# Mutating a minibinder against a PIN family toxin

Target, a PIN family toxin from an Actinomycetes toxin-antitoxin system (possibly a single domain): MRPEFFLDRCLGRKIAQELRGKGWTVHLVADVFPDDGQETSDTDWIAHGISRGWALLTQDDRIRYRASELAALADGTRVPFCLSSAKLTAAAKVDRFIAAGDDIRRAIQRGGPAFCRVYEDRVERKWP

Starting binder, 77 residues: GRLARELVVMFARFERMTGPRAIRRTVASLQRDVEEMVADPDYRDSPEYRRDMEFILREFRAARRAFEASMRRRGVR

Here is the predicted structure of the unmutated complex.
Amino acid sequence: MRPEFFLDRCLGRKIAQELRGKGWTVHLVADVFPDDGQETSDTDWIAHGISRGWALLTQDDRIRYRASELAALADGTRVPFCLSSAKLTAAAKVDRFIAAGDDIRRAIQRGGPAFCRVYEDRVERKWP
Amino acid sequence: GRLARELVVMFARFERMTGPRAIRRTVASLQRDVEEMVADPDYRDSPEYRRDMEFILREFRAARRAFEASMRRRGVR
């Protein structure tokens, strides 16, 4: 059906609002965890998103090498998508997700195990 | 450590997916991707990021050595 996304805390509310304005179903760490997720570890939000069946959006390549999450990502009905650069403006990040949206949906449908990088208008599968 | 052990399990899963002929190239490609993360210009001046990525690369190299030794014991080319 329609995929749901879980945004890394660092991507923020502005990006979530813009994606929602384009029809994406987007969840924020700040809305799911207490205190705007200020005390929520990468382990906790990633595990939560995996358990809910949400596709993960991040800008941190390190998430695929967390020992506590590696087995769940490698078993792989959940596909994380990582921006190829964290140093983009919020608008540029939204533009990339939107421009790559069809590739993102296709990668979700194909399934895992996968880790995907999001470039200006496309997705590259980096696992396997 | 623990990450290296989990990576060996992941490599074995990927071998089942790609086949034994492709797995060496797959693991080599993954190692290159980790090396690119270590060199990432977005984060290369962050001591916290650098420490994390150097740890990940060490664990990856250890896992690769262990996995390739296992392949040799199994007679995989």
């Amino acid at each position: 059906m329609r995929p749901e996304f879980f945004l890394d805390r660092c991507l923020g509310r502005k990006i979530a609002q813009e994606l929602r304005g384009k029809g994406w179903t987007v969840h924020l760490v700040a809305d799911v965890f207490p205190d705007d997720g200020q005390e929520t570890s990468d382990t906790d939000w990633i595990a939560h998103g995996i358990s809910r069946g949400w596709a993960l959006l991040t800008q941190d390549d390190r998430i695929r090498y967390r020992a506590s999450e590696l087995a769940a990502l490698a078993d792989g009905t959940r596909v994380p998508f990582c921006l190829s650069s964290a140093k983009l403006t919020a608008a540029a990040k939204v533009d990339r997700f939107i421009a790559a949206g069809d590739d993102i949906r296709r990668a979700i449908q194909r399934g895992g195990p996968a880790f995907c990088r999001v470039y200006e208008d496309r997705v590259e599968r980096k696992w396997p | 450590g623990r990450l290296a052990r989990e990576l060996v399990v992941m490599f074995a899963r990927f071998e089942r997916m790609t086949g034994p002929r492709a797995i060496r190239r797959t693991v080599a490609s993954l190692q290159r991707d980790v090396e690119e993360m270590v060199a990432d210009p977005d984060y290369r001046d962050s001591p916290e990021y650098r420490r994390d990525m150097e740890f990940i690369l060490r664990e990856f190299r250890a896992a690769r050595r262990a996995f390739e030794a296992s392949m040799r014991r199994r007679g995989v080319r």

The binder's three helices faced the target's helical stretch from D61 to D75, its loop around S85, and its C-terminal W127 and P128. All structures and outcomes here were computed, with predicted complexes judged at the interface, and none was measured.

A script chose the mutations, and each trial was built on and compared with the incumbent, the best design so far. Mutated residues always belong to the binder, and the partners they touch to the target.

## Trial 1: T26I + V34F

In helix 2, T26 grazed target P128 and V34 rested on target Y65. In a word, the predicted result was worse, and by a wide margin. The variant could not be placed confidently. Phenylalanine may have been too bulky beside Y65.

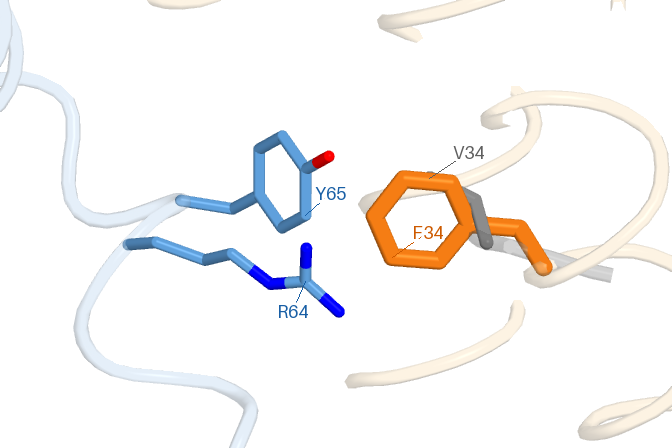
V34F near target R64 and Y65, overlaid on the earlier pose, with the old side chain gray, the new one orange and target residues blue. Here and below, any dashes link polar atoms that lie close in one sampled model; the description keeps to bonds found in a majority of the models.

## Trial 2: V34I + M37Q

V34 and M37, both in helix 2, lay against target Y65, and M37 also reached D61. Predicted binding went down. No reliable pose emerged, though polar glutamine may have covered the tyrosine ring less well than methionine.

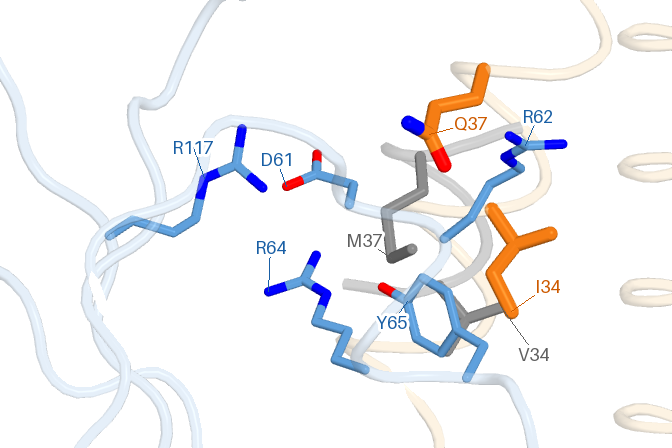
M37Q and V34I with target D61, R62, R64, Y65 and R117.

## Trial 3: Y43S + Y49E

Loop residue Y43 hydrogen-bonded to the target's Q59 backbone and touched A86, while Y49 in helix 3 leaned on target R62. Per the model, binding moved sharply downward. The pose was uncertain, but removing both rings plausibly cost contact surface.

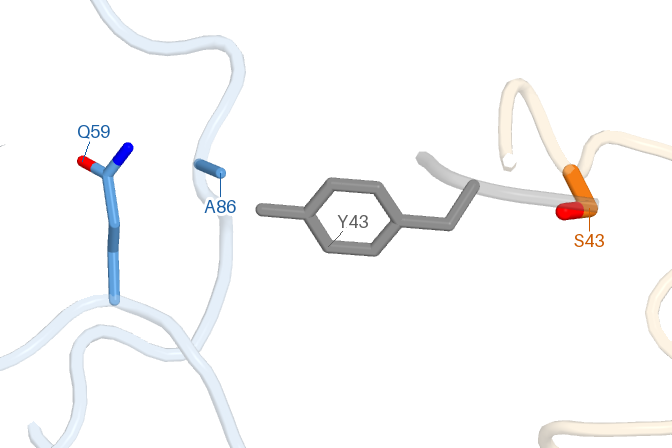
Y43S near target Q59 and A86, overlaid on the earlier pose.

## Trial 4: F14Y + M53S

F14 in helix 1 nestled against target P113, W127 and P128, and M53 in helix 3 met R62. The pair was predicted to underperform the incumbent badly. With no dependable pose, one could only suspect that hydroxyls suited these greasy contacts poorly.

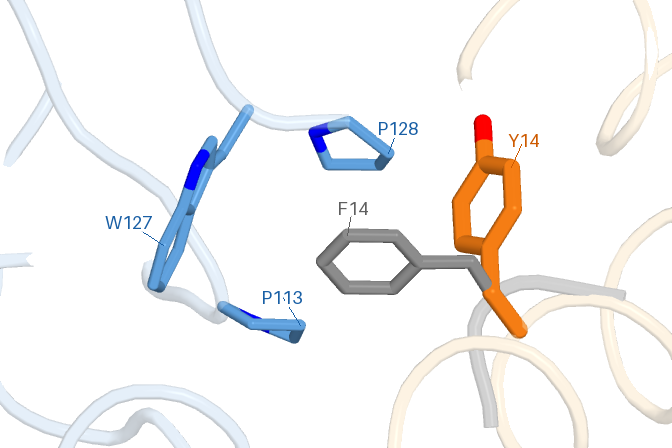
F14Y near target P113, W127 and P128, overlaid on the earlier pose.

## Trial 5: E6T + P41L

E6 in helix 1 brushed target A67, L70 and A71, and loop residue P41 brushed K87. With these substitutions, modelled binding dropped steeply. The variant had no convincing placement, and such faint original contacts did not explain the loss.

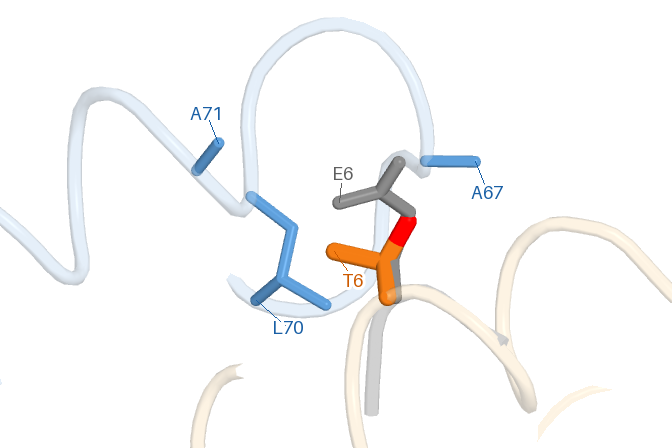
E6T near target A67, L70 and A71, overlaid on the earlier pose.

## Trial 6: L30D + D33L

In helix 2, L30 sat against target W127, and D33 formed salt bridges with R64 and R117. The computed verdict was worse. No trustworthy pose resulted. Leucine cannot pair with arginines, and an acid at 30 apparently did not compensate.

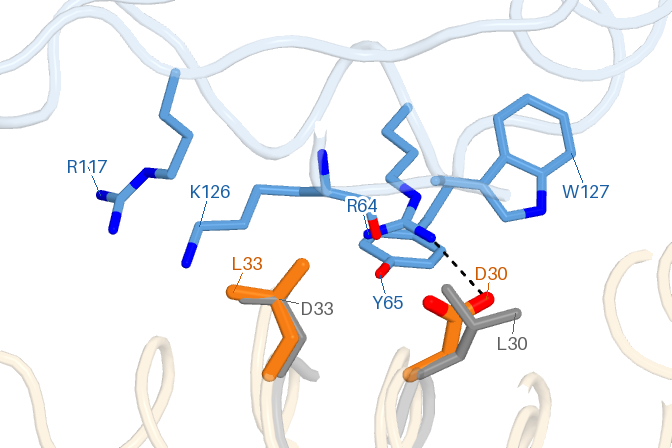
L30D and D33L with target R64, Y65, R117, K126 and W127.

## Trial 7: E6D + D33T

E6 lay at the fringe of target A67, L70 and A71, while D33 paired with R64 and R117. Predicted binding went far down. The pose was again unresolved. As in trial 6, removing the charge at 33 was a plausible but unisolated cause.

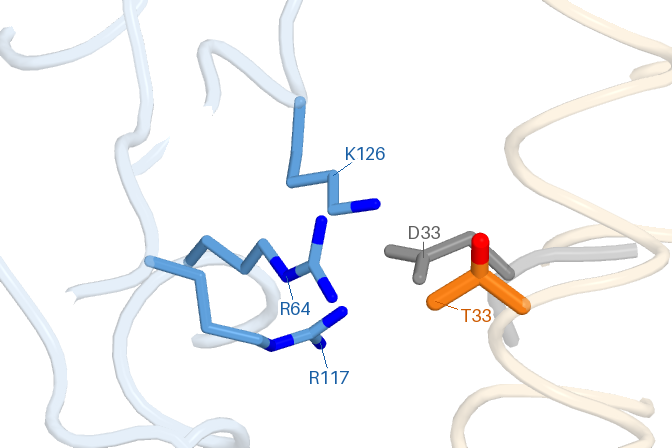
D33T near target R64, R117 and K126, overlaid on the earlier pose.

## Trial 8: L30N + Y43L

L30 touched target W127, and Y43 touched A86 and bonded to the Q59 backbone. Per the model, binding moved strongly upward, and this variant became the incumbent.

The pose shifted. N30 hydrogen-bonded to target R64 and the K126 backbone, bonded through its own backbone to Y65, and lay against K126 and W127. L43 merely skimmed K87. Helix 1 lost contacts near its start, while binder M10, F11 and T18 gained target A71, W127 and P128, respectively. An amide both donates and accepts hydrogen bonds, so N30 probably helped bridge the target's helix and C-terminus, though L43 may have enabled the shift.

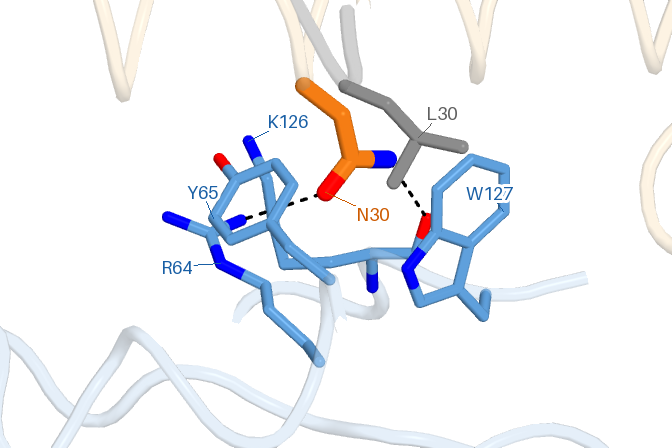
L30N with target R64, Y65, K126 and W127, the earlier binder overlaid on the variant's pose.

## Trial 9: M10L + F60P

M10 in helix 1 covered target L70 and A71, and F60 in helix 3 met Y65 and W127. The pair fell far short of the incumbent in the prediction. No firm pose was found. Proline removed an aromatic contact and probably disrupted helix 3.

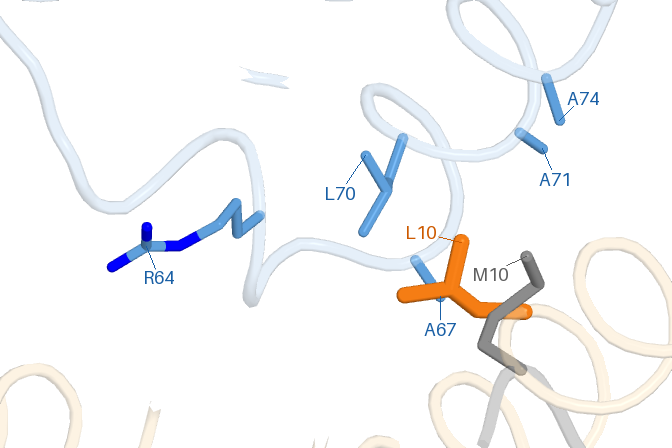
M10L with target R64, A67, L70, A71 and A74.

## Trial 10: M10K + F14L

M10 rested on target L70 and A71, and F14 on A74, W127 and P128. Modelled binding dropped heavily. The placement was unreliable. Leucine may have underfilled the ring's space, or lysine may have been unwelcome on an arginine-rich face.

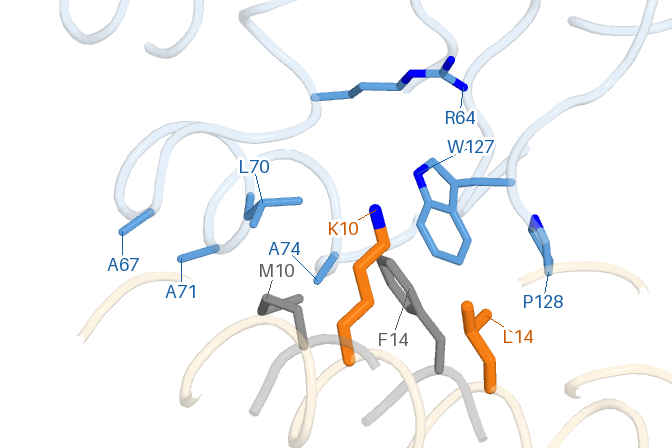
M10K and F14L with target R64, A67, L70, A71, A74, W127 and P128.

## Trial 11: T26S + R44F

T26 now touched target W127 and P128 and hydrogen-bonded to the P128 backbone. Loop residue R44 had no lasting partner. The prediction, in a word, was better, and both mutations were carried forward.

S26 kept the hydrogen bond and the W127 contact, and binder N30 settled against target Y65. F44 remained without a steady partner. Losing a methyl may have eased the fit, or losing an arginine may have reduced repulsion from this basic surface.

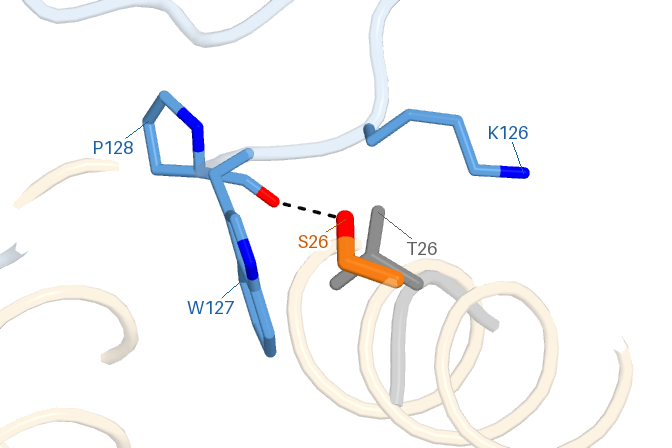
T26S with target K126, W127 and P128.

## Trial 12: F11E + D52E

F11 in helix 1 lay on target W127, and D52 in helix 3 lay along R62, forming a salt bridge. Expected binding went down substantially. E52 bridged to both R62 and R66, but E11 lost hold of the target. The added ion pair apparently could not make up for the lost aromatic contact.

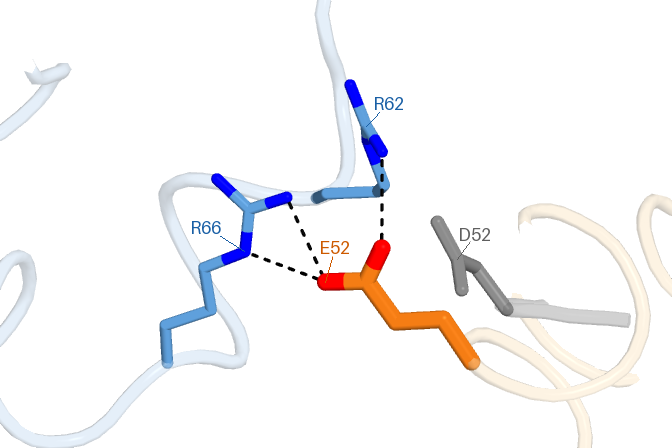
D52E with target R62 and R66.

## Trial 13: M10E + L43Y

M10 spanned target A67, L70 and A71, whereas L43 only grazed K87. Per the model, binding moved upward, making this the new incumbent.

E10 kept methionine's partners, presumably through the hydrocarbon part of its side chain. The restored Y43 sat differently than at the start, hydrogen-bonding to target D61, R117 and the backbone of S84 and S85, with its ring against those serines. That network offered the clearest explanation, although the acid at 10 may have contributed.

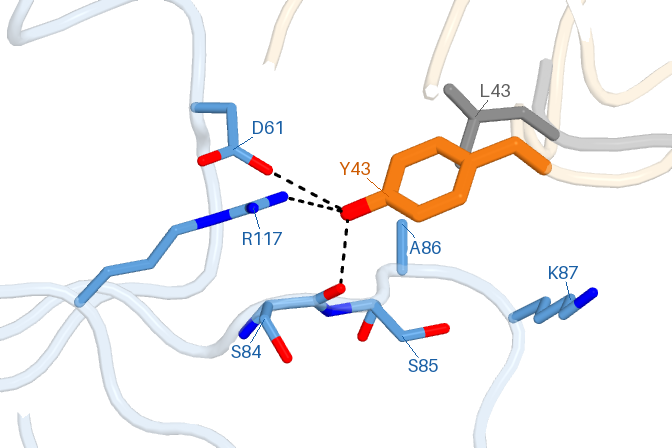
L43Y with target D61, S84, S85, A86, K87 and R117.

## Trial 14: E10L + R13S

In helix 1, E10 touched target A67, L70 and A71, and R13 touched A74. The pair was predicted to underperform the incumbent. L10 retained only L70, S13 had no stable contact, and binder F14 and M17 lost A74. Branched or short side chains seemed to cover this patch less well.

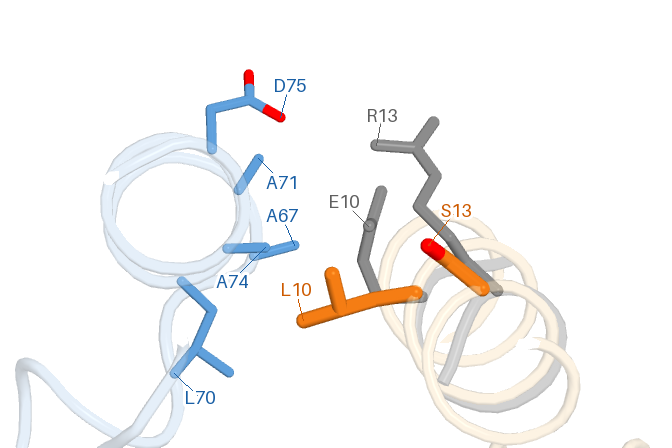
E10L and R13S with target A67, L70, A71, A74 and D75.

## Trial 15: N30W + Y49Q

N30 linked target R64, Y65, K126 and W127, while Y49 rested on R62 and bonded to the D61 backbone. Modelled binding dropped sharply.

W30 reached L70 and kept the backbone-mediated bonds, but lost the hydrogen bond to R64. Q49 hardly met R62, and binder F11 lost target W127. Extra bulk probably could not replace well-placed polar bonds, though either mutation could have been responsible.

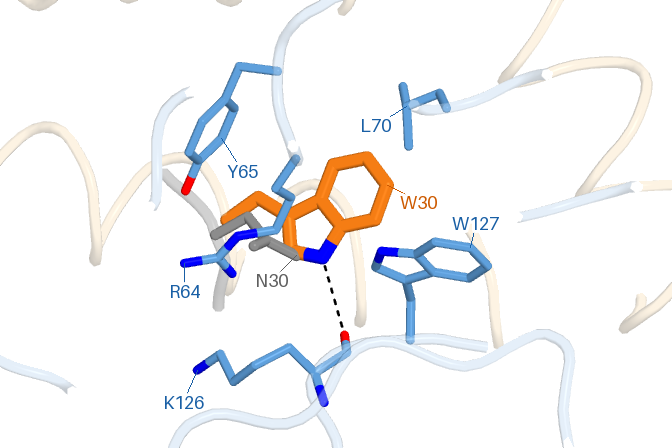
N30W with target R64, Y65, L70, K126 and W127.

## Trial 16: A22I + Y43K

A22 in helix 2 skimmed target P128, and Y43 engaged D61, S84, S85 and R117. The computed result was worse. I22 stayed marginal, and K43 only brushed K87, a like charge. Losing the tyrosine's network was the likely cost.

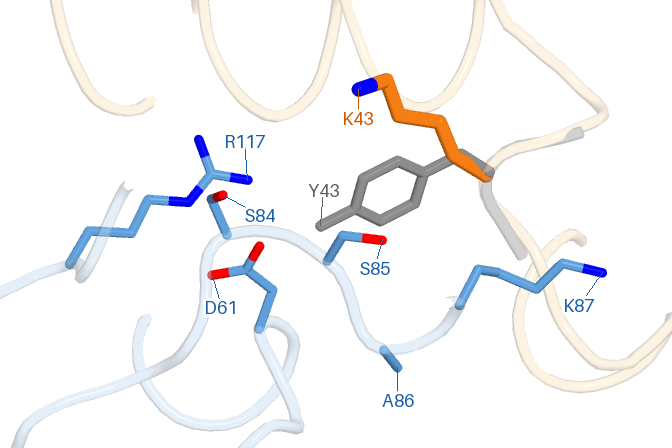
Y43K with target D61, S84, S85, A86, K87 and R117.

## Trial 17: L7E + D45F

L7 in helix 1 touched target A67, and loop residue D45 grazed A86. Predicted binding went down markedly. E7 formed a salt bridge with R64 and F45 settled on A86, but binder E10 lost A67, L70 and A71. The new pairing may have pulled helix 1 off that patch.

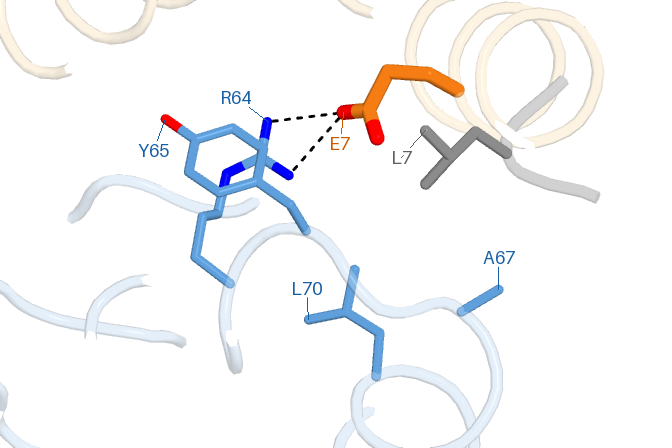
L7E with target R64, Y65, A67 and L70.

## Trial 18: F11D + R13I

F11 lay against target W127, and R13 against A74. Per the model, binding moved far downward. Neither replacement held a contact, and binder L7 and E10 lost target A67. As in trial 12, an acid at 11 seemed a poor substitute for a ring, though R13I may have shared the blame.

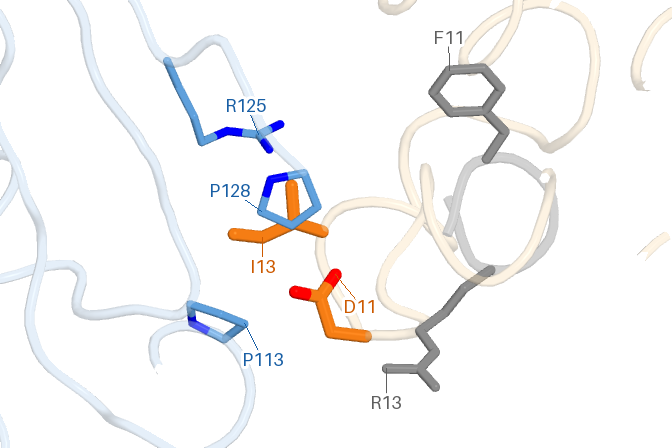
R13I and F11D with target P113, R125 and P128, the earlier binder overlaid on the variant's pose.

## Trial 19: E10D + S26A

E10 covered target A67, L70 and A71, while S26 touched W127 and bonded to the P128 backbone. The pair trailed the incumbent in the prediction. The shorter D10 met S68 and E69 instead, bringing like charges together. A26 kept W127 but had no hydroxyl for the hydrogen bond. Either change could explain the decline.

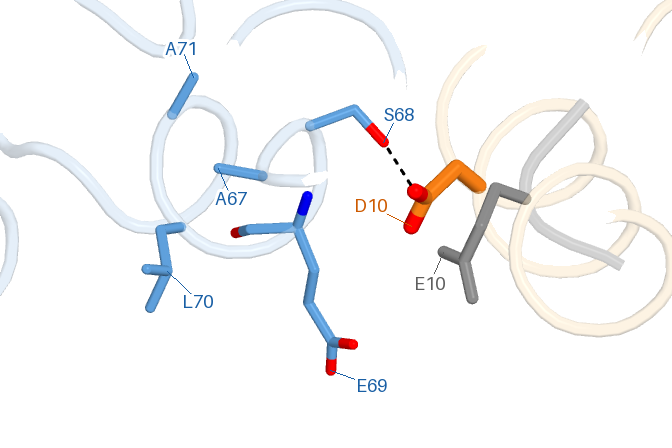
E10D with target A67, S68, E69, L70 and A71.

## The final design

The best design came from trial 13: GRLARELVVEFARFERMTGPRAIRRSVASNQRDVEEMVADPDYFDSPEYRRDMEFILREFRAARRAFEASMRRRGVR

It differed from the start by M10E + T26S + L30N + R44F, position 43 having returned to tyrosine. Its modelled interface was confident, and its predicted binding was far better than the starting design's.

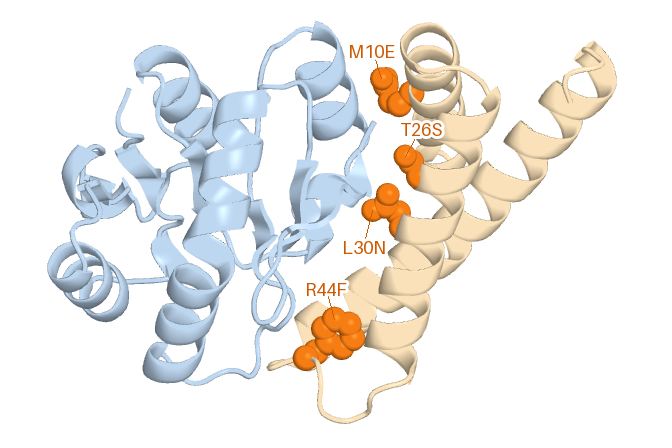
The whole final complex, with the target pale blue, the binder pale orange and side chains that differ from the start as orange spheres.

## What this target wants

Because mutations came in pairs, these preferences are inferences. The predictions favor aromatic cover for target W127 from binder F11, F14 and F60, and nonpolar cover for target Y65 from V34, M53 and I56. Along target A67 to A74, they favor leucine at binder position 7 and long, unbranched side chains at 10 and 13.

They also favor precisely placed polar groups. Binder N30 linked target R64 to the K126 backbone, S26 offered a small hydroxyl to P128, and Y43 joined D61, R117 and the serine loop once the pose had shifted. Acids suited position 33, facing target R64, R117 and K126, and position 52, which flanked target R62 alongside the binder's Y49.

The predictions argue against acids at 7 or 11, short acids near target E69, lysine at 10 or 43, tryptophan at 30 and proline within helix 3. New salt bridges did not appear to repay the loss of nonpolar contact.